The target is dUTPase from Bacillota.

Target sequence: MHLKPEEIYSKFNEVNIKIKIPKGLLLLLIRQINRHLEVLRYEEGVIDDFAIHENIANTEMIMTKVLILMAEPYNRKEILLELNIAEFLVLRECVHLNLQLMGMHNQKYQDFVRQIESIYSMLNKKDIKEYRDYINNYKENRATLN

Starting minibinder sequence: MRSEALRALLEAAKKLYEKLSRSGGFDEELEEAFEIFFGFIKYFNREEAREKLEELLSKAQRAGNPKMVKLAEDILR

All structures and binding effects described here are computational predictions, with no experimental measurements behind them.

The first mutant puts isoleucine in place of binder Ala12, arginine in place of Lys19, aspartate in place of Glu29 and histidine in place of Glu32. The original residues respectively touch the target's Ile68, hydrogen-bond to its Met70 and Glu72 backbone, rest on its Leu27 and form a salt bridge with its Arg31. The combination is predicted to diminish binding sharply. No reliable binding mode emerges, so contacts cannot identify the cause.

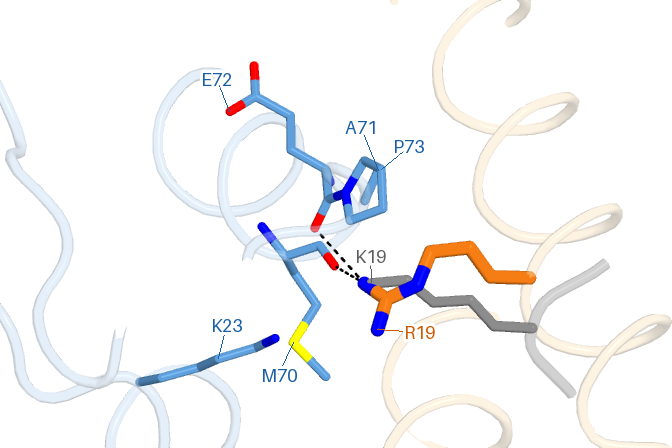
Arginine in place of Lys19 near target Met70 and Glu72, with the old side chain gray, the new one orange and target residues blue. Each close-up shows one of several predicted models, with close polar atoms joined by dashes; the discussion ignores those that don't recur across predictions.

Mutant 2 has phenylalanine in place of Met1, isoleucine in place of Glu29, arginine in place of Glu32 and histidine in place of Phe44. The old residues meet target Met61, Leu27, Arg31 and Glu60, respectively. Binding is predicted to diminish greatly. His44 hydrogen-bonds to target Glu60, but Phe1 only grazes the surface and Ile29 shifts to target Met70. Arg32 brings a positive charge beside target Arg31, probably turning attraction into repulsion.

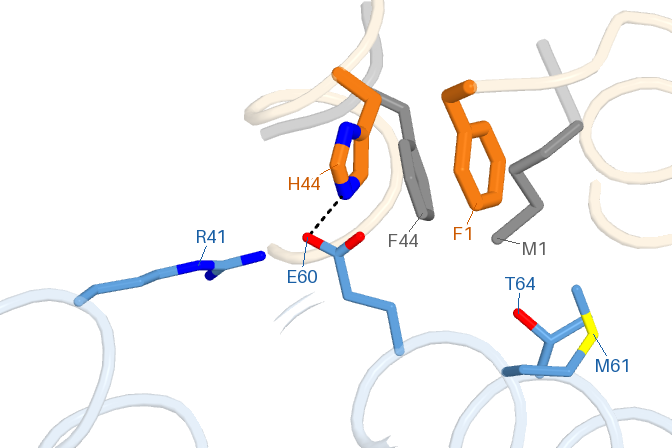
Histidine in place of Phe44 and phenylalanine in place of Met1, with target Glu60, Met61 and Thr64.

Mutant 3 uses aspartate in place of Glu32, the partner of target Arg31, and tyrosine in place of Phe40, which nestles among target Leu37, Glu60, Met63 and Leu67. The pair is predicted to diminish binding severely. Yet Asp32 keeps the salt bridge, and Tyr40 adds hydrogen bonds to target Thr64 and the Glu60 backbone, so the contacts leave the loss unexplained.

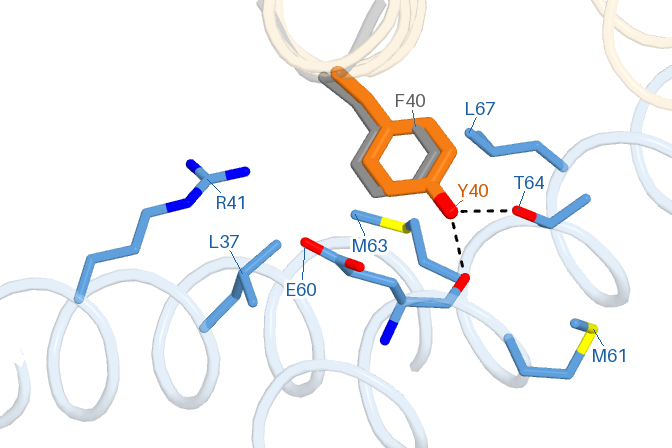
Tyrosine in place of Phe40 among target Leu37, Glu60, Met63, Thr64 and Leu67.

Mutant 4 carries asparagine in place of Met1, threonine in place of Ala8, tyrosine in place of Glu29 and histidine in place of Glu32. These positions contact target Met61, Ile68 (faintly), Leu27 and Arg31, respectively. The mutations are predicted to diminish binding heavily. The complex cannot be modelled with confidence, though removing the acid opposite target Arg31 may contribute.

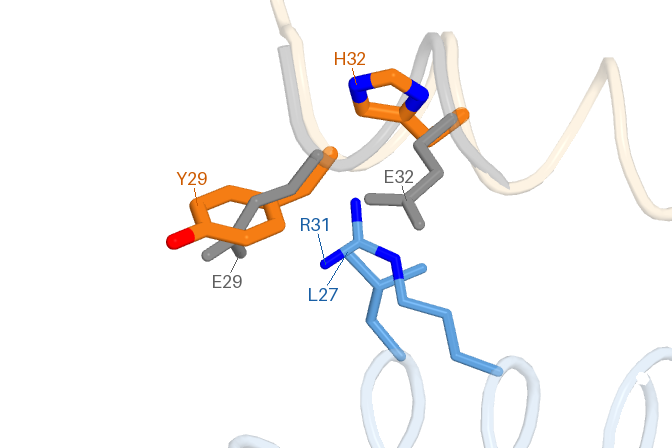
Tyrosine in place of Glu29 and histidine in place of Glu32, with target Leu27 and Arg31.

Mutant 5 introduces arginine in place of Lys19, isoleucine in place of Leu20, leucine in place of Phe44 and serine in place of Ala49. Lys19 bonds to the target backbone and Phe44 lies against target Glu60, while the other two have no lasting contact. This set is predicted to diminish binding. Arg19 bonds to the backbone of target Ala71 and Glu72 and reaches Pro73, while Leu44 only brushes target Glu60. Ile20 and Ser49 remain off the interface, where they might disturb the binder's own helices.

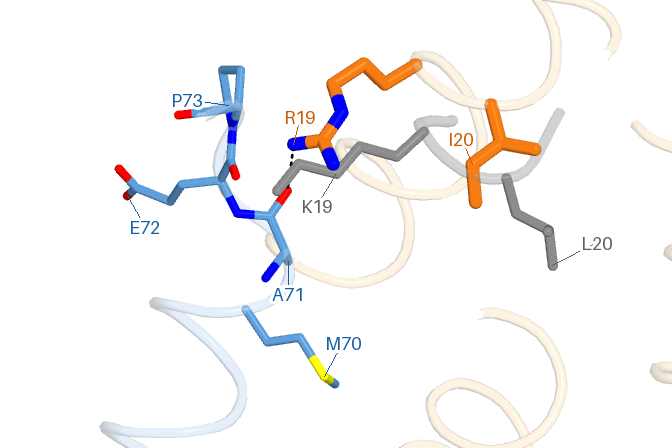
Arginine in place of Lys19 and isoleucine in place of Leu20, with the old binder overlaid on the new pose beside target Met70 to Pro73.

Mutant 6 places methionine in place of Ala5, which has no stable target contact, and arginine in place of the backbone-bonding Lys19. Together they are predicted to boost binding, and this becomes the parent sequence. Met5 reaches target Met61 and Thr64, plausibly extending the nonpolar interface. Arg19 lies against target Pro73 and bonds to the Met70 and Ala71 backbone, where carbonyls at a helix end suit a positive side chain. Arg19 also appears in two weaker mutants, so its own contribution is uncertain.

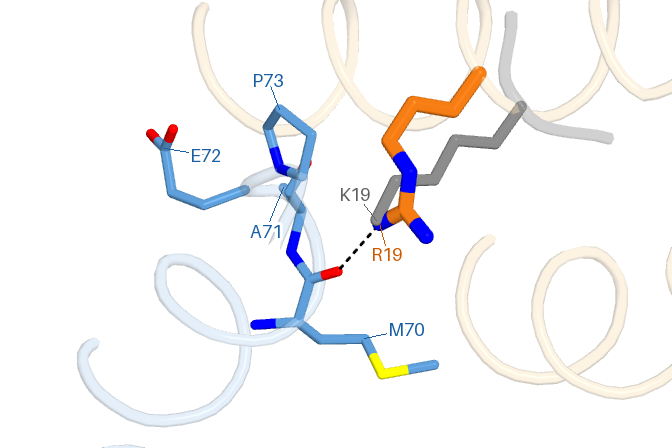
Arginine in place of Lys19 beside target Met70, Ala71, Glu72 and Pro73.

Mutant 7 has leucine in place of Ala8 and valine in place of Ala12, both facing target Ile68, plus phenylalanine in place of Leu30 and leucine in place of Ala33, both facing target Met70. Ala8 and Leu30 make only slight contact. These enlargements are predicted to diminish binding markedly. Leu8 gains target Thr64, Val12 gains target Leu67 and Leu33 stays on target Met70, but Phe30 loses touch. Binder Leu9, Arg19 and Glu32 also shed contacts, suggesting that the bulk unseats the helices.

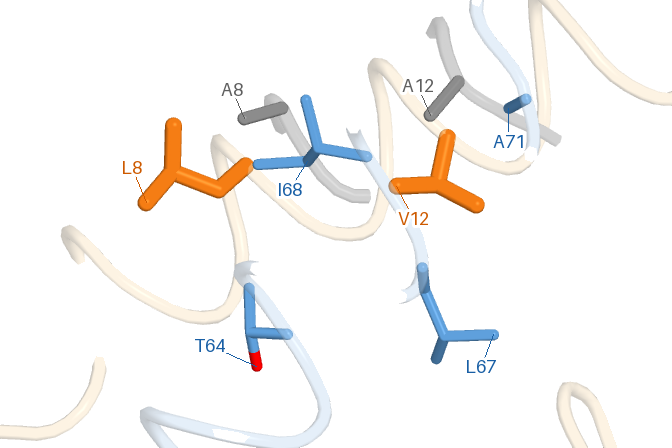
Valine in place of Ala12 and leucine in place of Ala8, with target Thr64, Leu67, Ile68 and Ala71.

Mutant 8 takes aspartate in place of Glu29, which rests on target Leu27, and leucine in place of Phe44, which rests on target Glu60. Binding is predicted to get a boost, and both mutations enter the parent sequence. Asp29 keeps its contact, while Leu44 leaves the interface and binder Tyr43 now hydrogen-bonds to target Glu60. Removing the ring may make room for a polar partner for that acid.

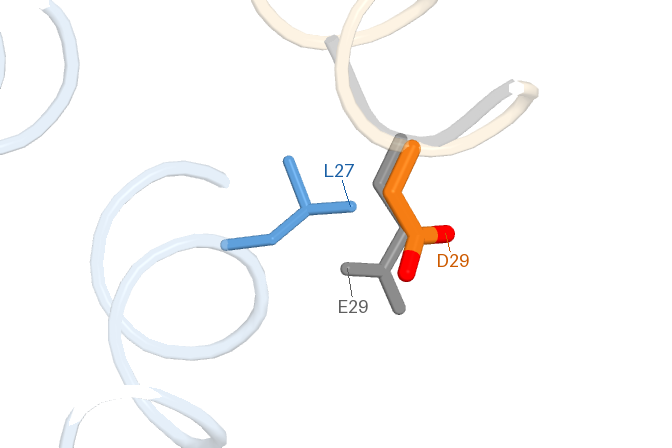
Aspartate in place of Glu29 beside target Leu27.

Mutant 9 substitutes valine in place of Met5, threonine in place of Ala12, tyrosine in place of Phe40 and valine in place of Tyr43. Met5 touches target Thr64, Ala12 touches target Ile68, Phe40 occupies the patch around target Met63, and Tyr43 spans target Leu37, Arg41 and Glu60. The result is predicted to diminish binding drastically. No dependable pose is found, although Tyr40, present in a second poor mutant, is a suspect.

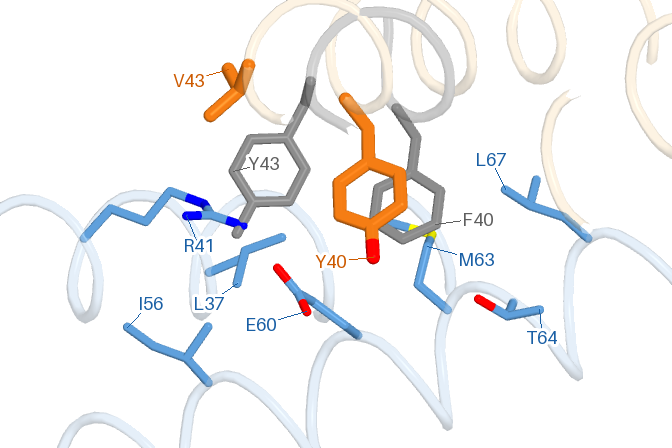
Tyrosine in place of Phe40 and valine in place of Tyr43, with target Leu37, Arg41, Glu60 and Met63.

Mutant 10 has phenylalanine in place of Leu16, alanine in place of Arg22, leucine in place of Phe37 and histidine in place of Phe40. Leu16 meets target Ala71, Arg22 has no regular partner, and both phenylalanines contact target Leu67, with Phe40 also covering its neighbours. The four mutations are predicted to boost binding and join the parent sequence. Phe16 extends to target Met70, Leu37 keeps target Leu67, and His40 hydrogen-bonds to target Thr64. Binder Ile36 gains target Met63, while Tyr43 releases target Glu60. Redistributing bulk may improve the fit, but no mutation is isolated.

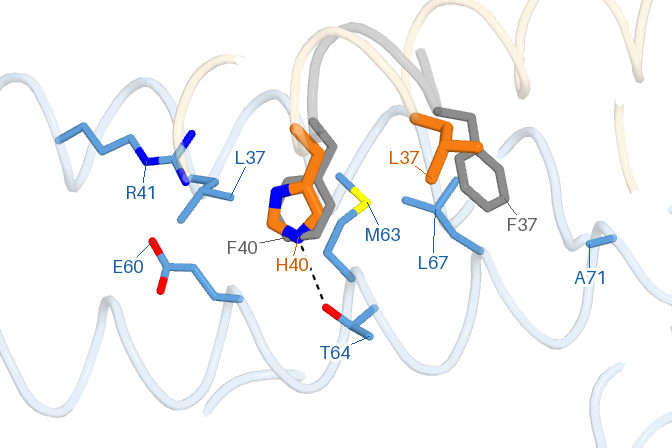
Histidine in place of Phe40 and leucine in place of Phe37, with target Glu60, Met63, Thr64 and Leu67.

Mutant 11 tries phenylalanine in place of Leu30, which skims target Met70, and glutamine in place of Tyr43, which leans on target Arg41. Predicted binding is essentially unchanged, and the parent sequence stays. Gln43 preserves its contact and Phe30 settles against target Met70, but binder Arg19 loses its bond to that residue's backbone, perhaps offsetting any gain.

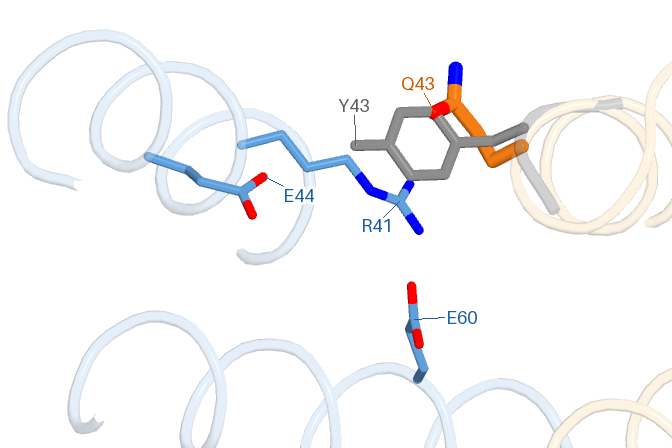
Glutamine in place of Tyr43 near target Arg41, Glu44 and Glu60.

Mutant 12 restores glutamate in place of Asp29, beside target Leu27, and phenylalanine in place of His40, which bonds to target Thr64. The reversions are predicted to leave binding about level and are not kept. Glu29 holds the same contact. Phe40 trades the hydrogen bond for contact with target Leu37, while binder Tyr43 regains target Glu60 and binder Ile36 loses target Met63. Neither Asp29 nor His40 therefore seems essential to the earlier gains.

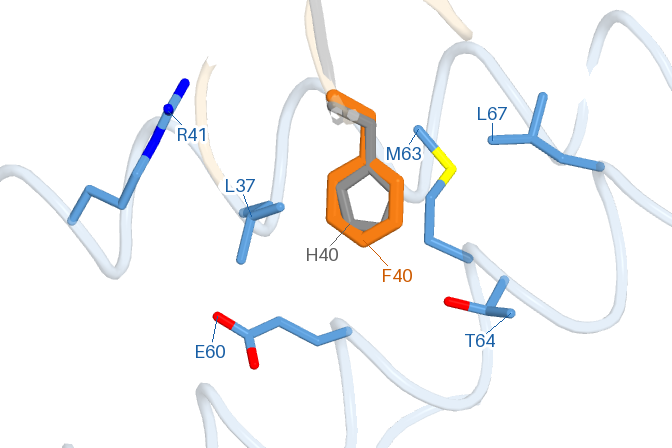
Phenylalanine in place of His40 among target Leu37, Glu60, Met63, Thr64 and Leu67.

Mutant 13 puts tyrosine in place of Glu32, which touches target Leu27 and pairs with Arg31, and tryptophan in place of Tyr43, beside target Arg41. These mutations are predicted to diminish binding steeply. Both rings retain those neighbours, but the salt bridge disappears. That is a likely cause, although tryptophan's bulk could also matter.

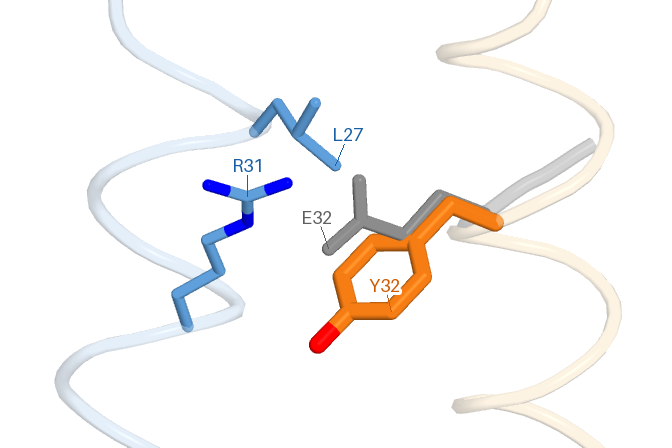
Tyrosine in place of Glu32 beside target Leu27 and Arg31.

Mutant 14 has alanine in place of Leu9, which covers target Thr64 and Leu67, and histidine in place of Tyr43, next to target Arg41. Little change in binding is predicted, so the parent sequence stands. His43 maintains its contact, Ala9 hardly reaches target Thr64, and binder Met5 loses it. The contacts do not explain why this costs so little.

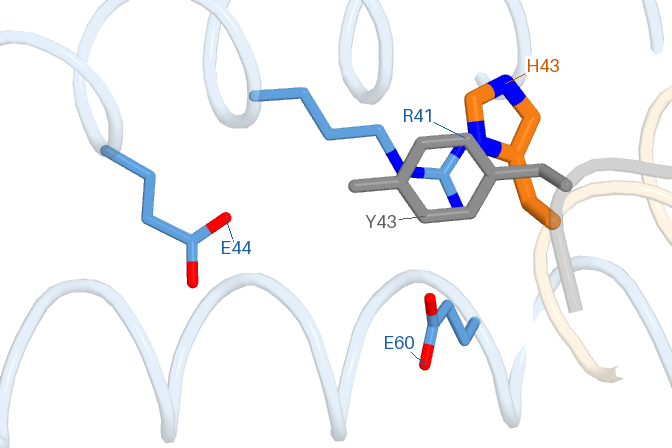
Histidine in place of Tyr43 near target Arg41, Glu44 and Glu60.

Mutant 15 combines threonine in place of Ala12, phenylalanine in place of Glu35, phenylalanine in place of His40 and glutamate in place of Tyr43. Glu35 has no consistent contact, while the others respectively meet target Ile68, the patch around Thr64, and Arg41. Binding is predicted to hold steady, and nothing is carried forward. Thr12 still touches target Ile68, Phe35 stays clear, and Phe40 gains target Leu37 but loses Thr64 and Leu67. Glu43 forms a salt bridge with target Arg41, possibly offset by binder Arg2 approaching the same positive charge.

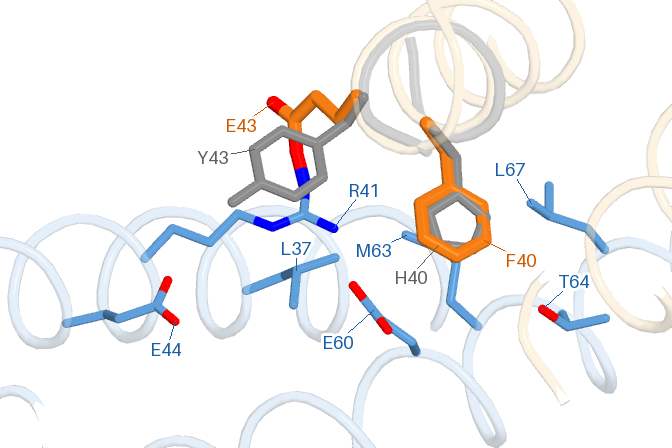
Phenylalanine in place of His40 and glutamate in place of Tyr43, with target Leu37, Arg41, Glu60 and Met63.

Mutant 16 uses threonine in place of Tyr43, against target Arg41, and histidine in place of Leu44, in glancing contact with target Glu60. The predicted effect on binding is negligible, and the parent sequence remains. Thr43 hydrogen-bonds to target Arg41 and His44 rests on target Glu60. Such contacts at the interface's edge probably add little because water competes for them.

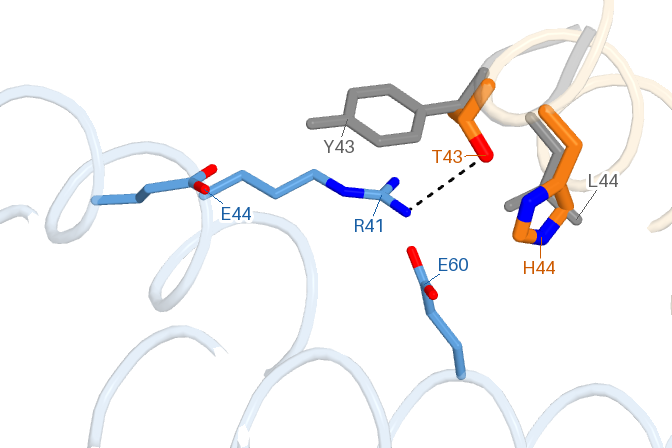
Threonine in place of Tyr43 and histidine in place of Leu44, with target Arg41, Glu44 and Glu60.

The best design is mutant 10, which accumulates Met5, Phe16, Arg19, Ala22, Asp29, Leu37, His40 and Leu44. It has a confidently modelled interface and is predicted to bind far better than the starting design.

Final sequence: MRSEMLRALLEAAKKFYERLSASGGFDEDLEEAFEILFGHIKYLNREEAREKLEELLSKAQRAGNPKMVKLAEDILR

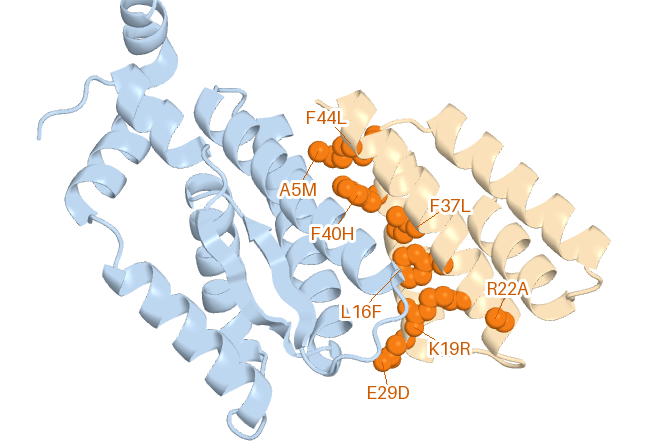
The whole final complex, with the target pale blue, the binder pale orange and side chains that differ from the start as orange spheres.

The predictions favor two binder helices covering the target's largely nonpolar stretch from Met61 to Ala71. Binder Met5, Phe16, Ile36 and Leu37 supply greasy side chains, with small residues at 12 and 33 and histidine or phenylalanine at 40. Around that core, the favored design keeps binder Glu32 opposite target Arg31, binder Lys15 paired with target Glu72, and binder Arg19 bonding to the nearby target backbone. Binder position 43 accepts varied polar residues, and position 9 tolerates alanine. The predictions argue against replacing Glu32, putting tyrosine at 40, or enlarging positions 8, 12, 30 and 33 together, although each warning rests on mutants with several changes.